Improving a minibinder against an OmpR/PhoB-type domain

The target is an OmpR/PhoB-type domain-containing protein from an Actinomycetota bacterium, and the sequence used here may be just one domain of it.

Target sequence: MTGPRHGLTVTETAVLEVLRRCAGRVVGRATINREAGLDHCTERRCDSAIVSLRRVLGPDSIITVRRRGWMLTGAGAELAGELFGPRPAGADAPR

The site is an arginine-rich helical stretch and its flanking loops. The binder, 75 residues long, meets it with two helices.

Starting binder: QLSPKSKKEALEILDDFFDPIFDALIDMLNRLLELMEAGEARNSRQLNRLFDILLKIYNIVDEIYEEAKKEIRNQ

Computed backbone of the complex, before any changes:
Amino acid sequence: MTGPRHGLTVTETAVLEVLRRCAGRVVGRATINREAGLDHCTERRCDSAIVSLRRVLGPDSIITVRRRGWMLTGAGAELAGELFGPRPAGADAPR
Amino acid sequence: QLSPKSKKEALEILDDFFDPIFDALIDMLNRLLELMEAGEARNSRQLNRLFDILLKIYNIVDEIYEEAKKEIRNQ
């Protein structure tokens, strides 16, 4: 494998985590920026992170919904689980 | 000194200019991903460099866009 051995950058990981929490739902740019901790970055930083995620997870892993945001597909969520393990449960603690 | 209405119109003009540029860059990146997914091209050093260059261009254009928005909002 001649590509990156280290996996995702910090930004890409944070964006993926937001999309995994909301798998199957469209997540807007503002929500991604806030939840991934990108408030100090340019508004469109998440857009380039998402292209990079599609490089890793395949082009069909994330659907772009024009003017609304992005959605991690079922296939994307399955591959993310295979590559990076189960989604962290702590953010959704039962109480 | 721009009124809120004039700021809105200037921001709209800015978006009309930049949105097609962003769309084209994203489309090019996505087309490269499809090409890089195919067989022998997947590990092409040349295609990976091109992808990285286009991604860098995208980020620079995004910074320019944000600076232009700041200029309009500070009027």

Every structure and outcome below reflects a computer's prediction of the interface, not a laboratory measurement. Each round alters the parent sequence, meaning the best design so far. All changes are in the binder, and target residues are identified as such.

Round 1. The Leu33→Lys/Asn43→Phe variant is predicted to bind more weakly than the parent sequence. Leu33, on the first helix, rests against the target's Arg54 and Arg55, while Asn43, in a loop, only grazes the target's Thr2. The variant has no reliable placement. A lysine beside those arginines may be repelled, but either change could be responsible.

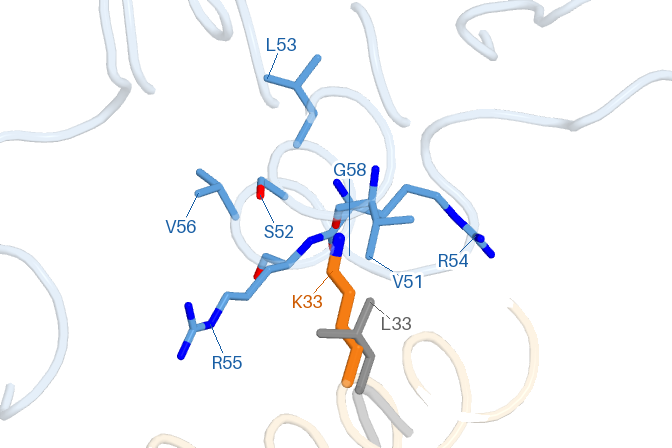
Leu33→Lys near the target's Arg54 and Arg55, overlaid on the earlier pose, with the old side chain gray, the new one orange and target residues blue. Here and below, any dashes link polar atoms that lie close in one sampled model; the text follows the consensus of the predictions, so the two can differ.

Round 2. Phe51→Trp is likely a setback. Phe51, on the second helix, lies against the target's Val51 and Arg55, and with tryptophan the binding position becomes uncertain. The larger ring may fit this space less comfortably.

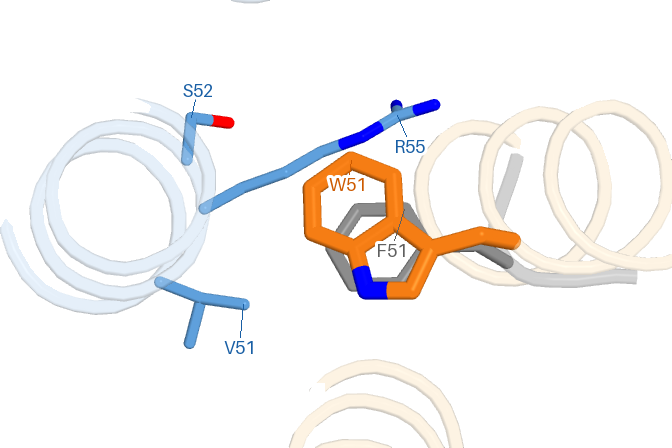
Phe51→Trp with the target's Val51, Ser52 and Arg55.

Round 3. Basically, Asp52→Gln pushes predicted binding downward. Asp52, on the second helix, forms a salt bridge with the target's Arg55, whereas the variant yields no dependable pose. Glutamine can hydrogen bond but has no charge, which suggests that the charge pairing matters here.

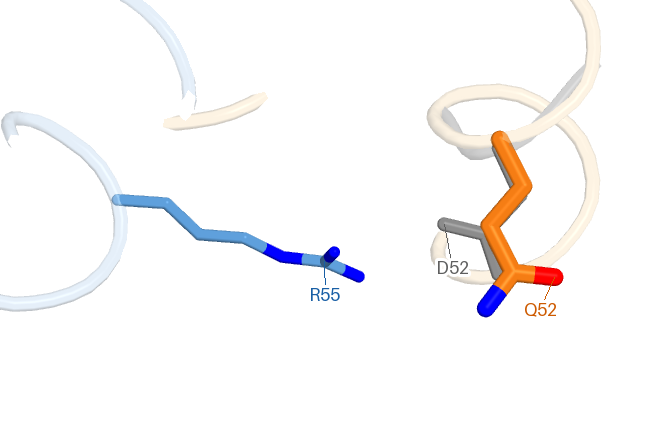
Asp52→Gln beside the target's Arg55, overlaid on the earlier pose.

Round 4. Set against the parent sequence, Ile26→Phe/Lys69→His is a weaker predicted binder. Ile26, on the first helix, touches the target's Val51, and Lys69, on the second, pairs with the target's Glu43. The variant cannot be placed with confidence. Crowding by the new phenylalanine and loss of the lysine's charge are both plausible causes.

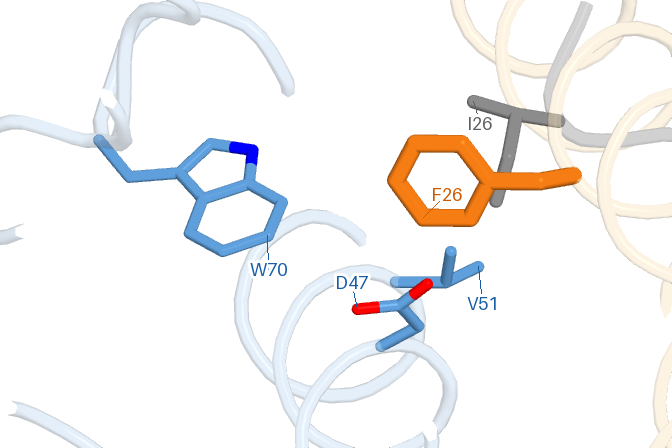
Ile26→Phe with the target's Asp47, Val51 and Trp70.

Round 5. Asp19→Asn is likely an improvement. On the first helix, a salt bridge to the target's Arg44 becomes a hydrogen bond to the same residue. That trade alone does not explain the gain, though a neutral amide may sit more easily among the binder's nearby aspartates. This variant becomes the parent sequence.

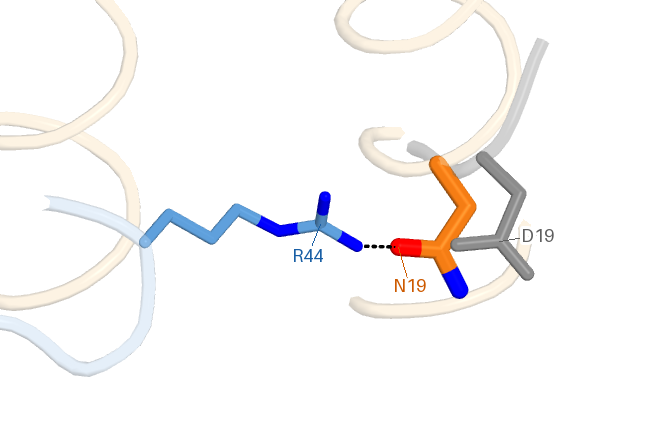
Asp19→Asn beside the target's Arg44.

Round 6. Asp15→Asn/Asp62→Glu pushes predicted binding sharply upward. Position 15, on the first helix, has no lasting target contact before or after. On the second helix, Asp62 touches and hydrogen bonds to the target's Thr42. Glu62 keeps those interactions and also reaches the target's Arg45, lying against it, bonding to its backbone and forming a salt bridge. Glutamate's extra methylene plausibly supplies the reach, although the two changes are not tested apart. Both are carried forward.

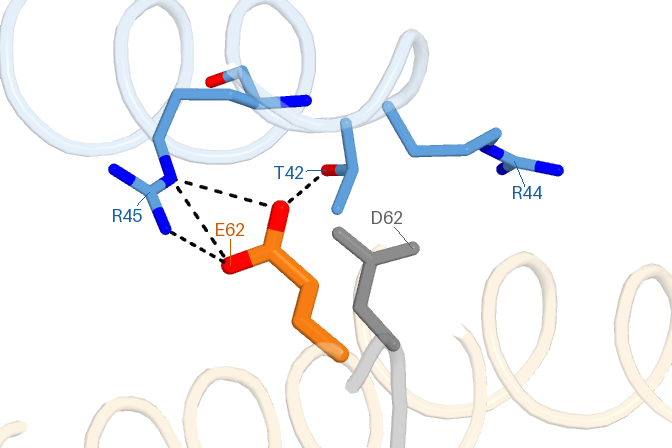
Asp62→Glu with the target's Thr42, Arg44 and Arg45.

Round 7. The Asn48→Asp/Phe51→Trp variant is expected to bind less strongly than the parent sequence. On the second helix, Asn48 hydrogen bonds to the target's Arg55, including through a backbone link, and Asp48 makes a salt bridge instead. Trp51 still meets the target's Val51 and Arg55, and Leu33 now reaches the target's Pro59. Since tryptophan alone was unfavorable in round 2, the aspartate cannot be singled out.

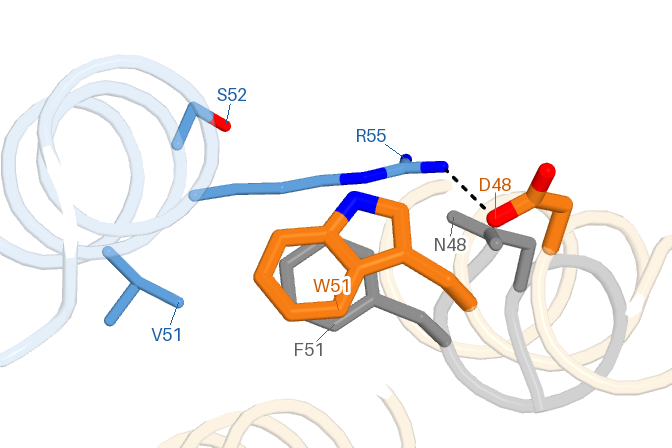
Phe51→Trp and Asn48→Asp with the target's Val51, Ser52 and Arg55.

Round 8. Tyr58→Phe is likely a step backward. Tyr58, on the second helix, leans on the target's Ser48 and hydrogen bonds to the backbone of the target's Arg44. Phenylalanine touches both residues but lacks the hydroxyl needed for that bond, and ring contact apparently cannot make up for it.

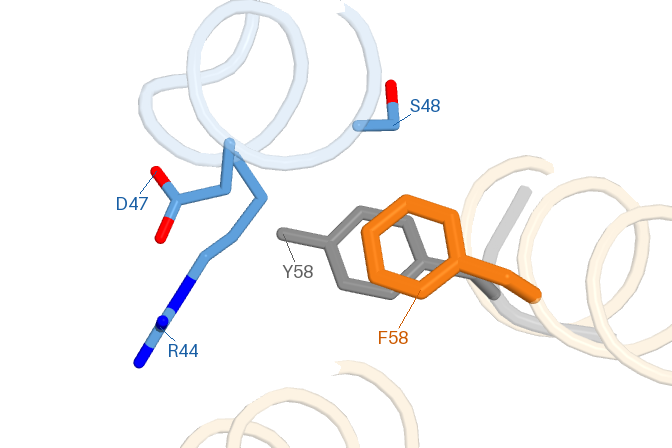
Tyr58→Phe with the target's Arg44, Asp47 and Ser48.

Round 9. Basically, Leu29→Lys drives predicted binding far downward. Leu29, on the first helix, makes a hydrophobic contact with the target's Val51, and with lysine no trustworthy pose emerges. Burying a charge against valine probably costs the lysine its surrounding water with nothing in return.

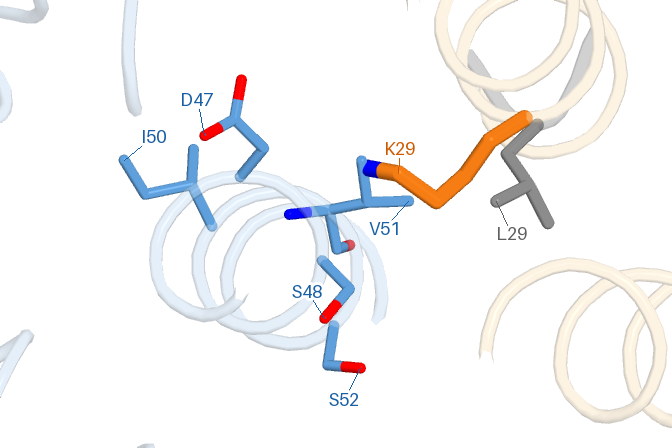
Leu29→Lys near the target's Asp47, Ser48 and Val51, overlaid on the earlier pose.

Round 10. Phe22→Tyr/Leu55→Ala is predicted to be a much weaker binder than the parent sequence. Either ring at position 22, on the first helix, rests against the target's Arg44. Leu55, on the second helix, brushes the target's Ser48 and Ser52, while alanine only grazes the target's Met1. Ile26 also loses the target's Val51, and Asn48 loses its backbone bond to the target's Arg55. These more distant losses suggest a disturbed fit, which either change could cause.

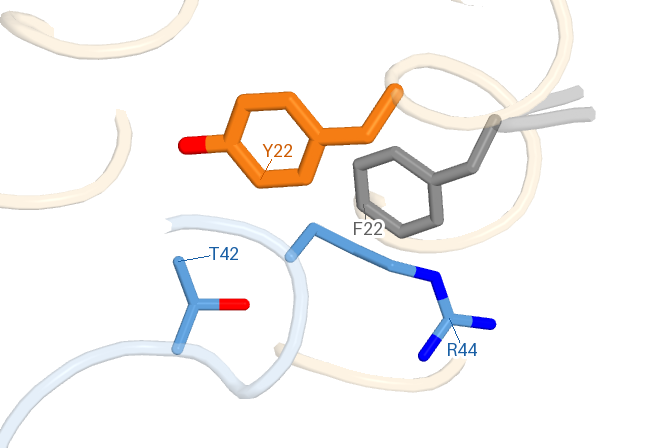
Phe22→Tyr with the target's Thr42 and Arg44.

Round 11. Asp23→Gln/Leu33→Val, both on the first helix, is likely a setback. Asp23 has a salt bridge to the target's Arg44 in the parent sequence, but Gln23 finds no steady partner. The binder adopts a different pose, with Val33 against the target's Arg44 and Arg45, where Leu33 met Arg54 and Arg55. Losing the charge, shortening the side chain, or both may loosen the original arrangement.

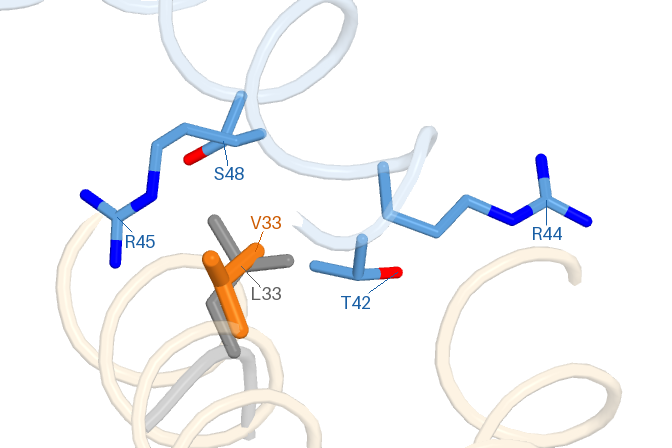
Leu33→Val with the target's Thr42, Arg44, Arg45 and Ser48, the earlier binder overlaid on the new pose.

Round 12. Glu62→Gln moves expected binding downward. Glutamine touches the target's Thr42 and Arg44, but gives up the salt bridge to Arg45 and the hydrogen bonds to Thr42 and the Arg45 backbone. The two side chains are similar in length, so this position seems to need the negative charge as well as the reach.

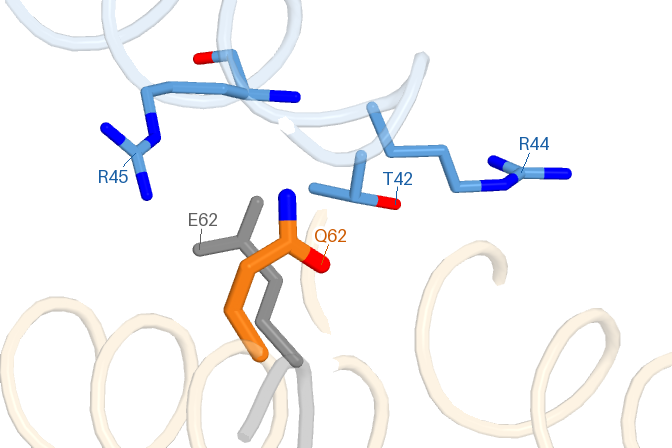
Glu62→Gln with the target's Thr42, Arg44 and Arg45.

Round 13. Compared with the parent sequence, the Leu55→Ser variant is a far weaker predicted binder. Leucine's light contact with the target's Ser48 and Ser52 disappears, which hardly accounts for so large a drop. Leucine may instead support the binder's own helices, an idea that also fits the alanine variant in round 10.

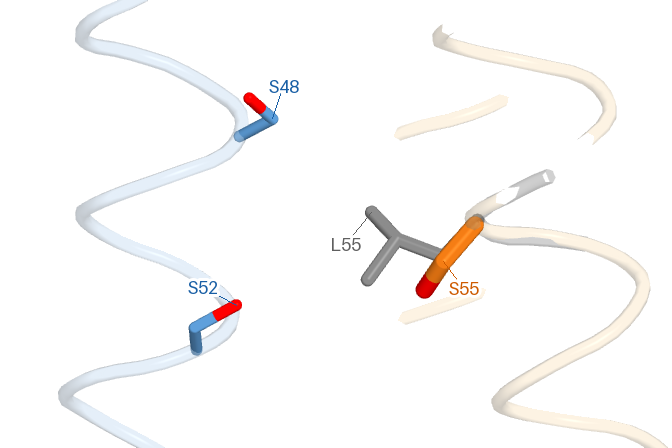
Leu55→Ser with the target's Ser48 and Ser52.

Round 14. Glu34→Arg/Glu66→Met is likely an improvement. Glu34, on the first helix, only skims the target's Arg54 and Pro59. Arg34 lies against that proline and forms a salt bridge with the target's Asp60, although the binder's Glu37 now sits near that same negative charge. On the second helix, Met66 retains the glutamate's contact with the target's Thr42. The new bridge and the less polar contact could each contribute, and both changes join the parent sequence.

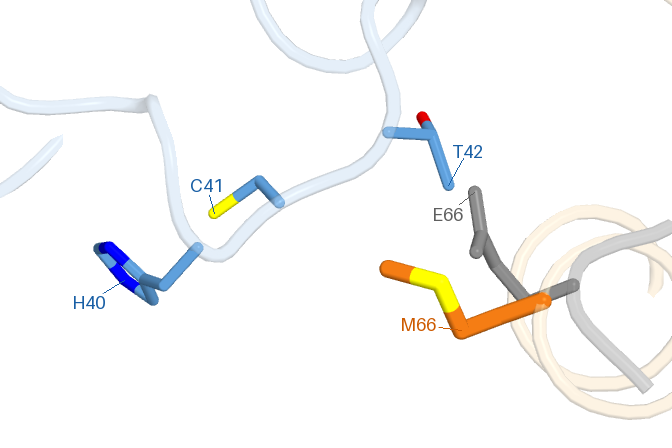
Glu66→Met with the target's His40, Cys41 and Thr42.

Round 15. Basically, Asn59→Asp leaves predicted binding where it is. Asn59, on the second helix, has no stable target contact in the parent sequence. Aspartate gains a salt bridge to the target's Arg45, and Tyr58 now leans on the target's Arg44. Because Glu62 already pairs with Arg45, another acid may add little. The parent sequence stays.

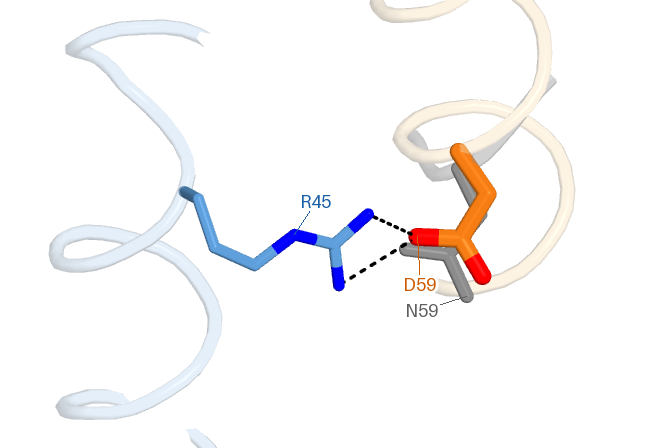
Asn59→Asp beside the target's Arg45.

Round 16. The Asn30→Glu/Arg34→Lys variant is modelled as a weaker binder than the parent sequence. On the first helix, Asn30's hydrogen bond to the target's Arg54 becomes a salt bridge, and Glu30 also touches the target's Val51. Lys34, however, holds neither Pro59 nor Asp60 on the target. Elsewhere, Ile26 gains the target's Ser48, Glu37 is no longer near its Asp60, and Asn48 loses the backbone bond to its Arg55. The losses may outweigh the gains, but neither change is isolated.

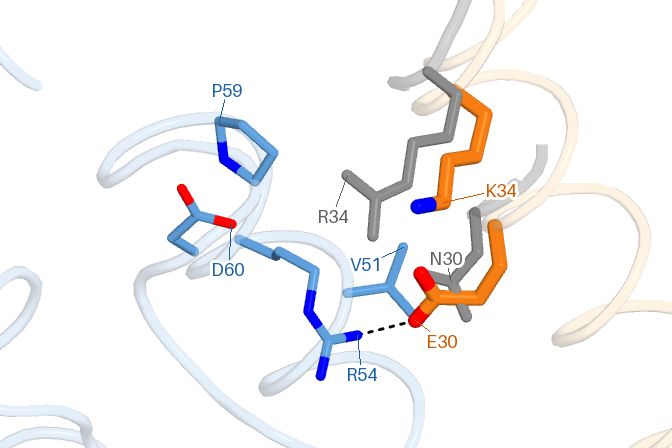
Asn30→Glu and Arg34→Lys with the target's Val51, Arg54, Pro59 and Asp60.

Round 17. Asn30→Gln/Glu37→Ile is likely a setback. Gln30 touches the target's Val51 but drops the hydrogen bond to its Arg54. Further along the first helix, Ile37 keeps contact with the target's Pro59 and removes the like-charge pairing with its Asp60. That relief should help, so the lost bond is a reasonable but unproven explanation.

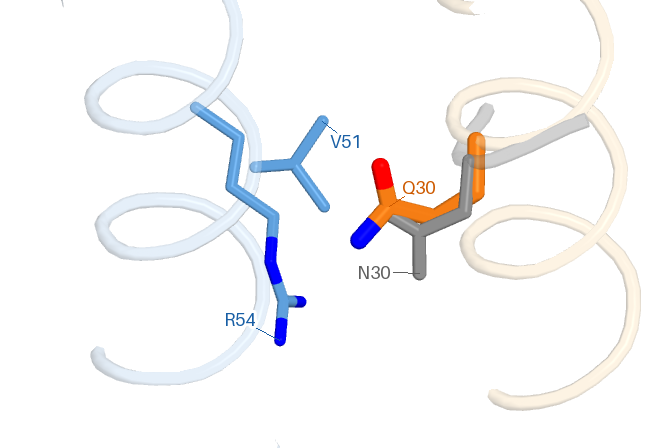
Asn30→Gln with the target's Val51 and Arg54.

The best design overall comes from round 14 and carries Asp15→Asn/Asp19→Asn/Glu34→Arg/Asp62→Glu/Glu66→Met. It is predicted to bind far better than the starting binder, with a confidently modelled interface.

Final binder: QLSPKSKKEALEILNDFFNPIFDALIDMLNRLLRLMEAGEARNSRQLNRLFDILLKIYNIVEEIYMEAKKEIRNQ

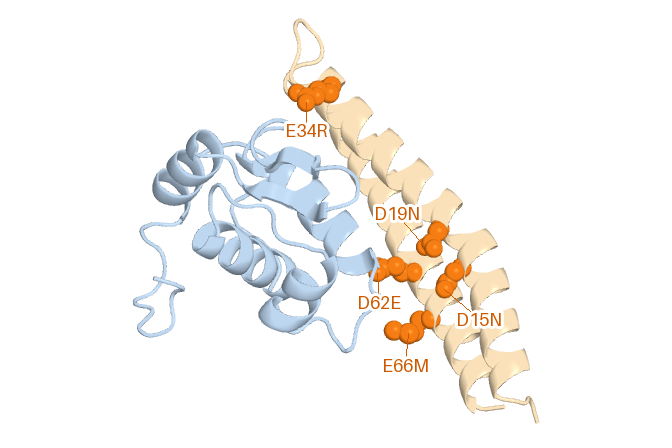
The final complex, with the target pale blue, the binder pale orange and side chains that differ from the start as orange spheres.

For this target, the predictions favor a hydrophobic center surrounded by well-placed polar partners. The binder's Ile26, Leu29 and Phe51 cover the target's Val51, while Phe22 lies against the target's Arg44 and Leu33 against its Arg54 and Arg55. Leucine is also preferred at binder position 55, despite little direct contact.

Around that center, the favored design offers Asp52 and Asn48 to the target's Arg55, Asn30 to its Arg54, and Asn19, Asp23 and the Tyr58 hydroxyl to its Arg44. At one end, Glu62 engages the target's Thr42 and Arg45, with Tyr65 and Met66 also against Thr42. At the other, Arg34 meets the target's Pro59 and Asp60. The evidence is clearest at binder positions 19, 29, 51, 52, 55, 58 and 62, where changes were tested alone.

The predictions argue against lysine at binder position 29, tryptophan at 51, a small residue at 55, and removing the hydroxyl at 58 or the charge at 52 or 62. They do not reward every salt bridge on this arginine-rich surface: a neutral amide is preferred at 19, and an added acid at 59 brings no clear gain.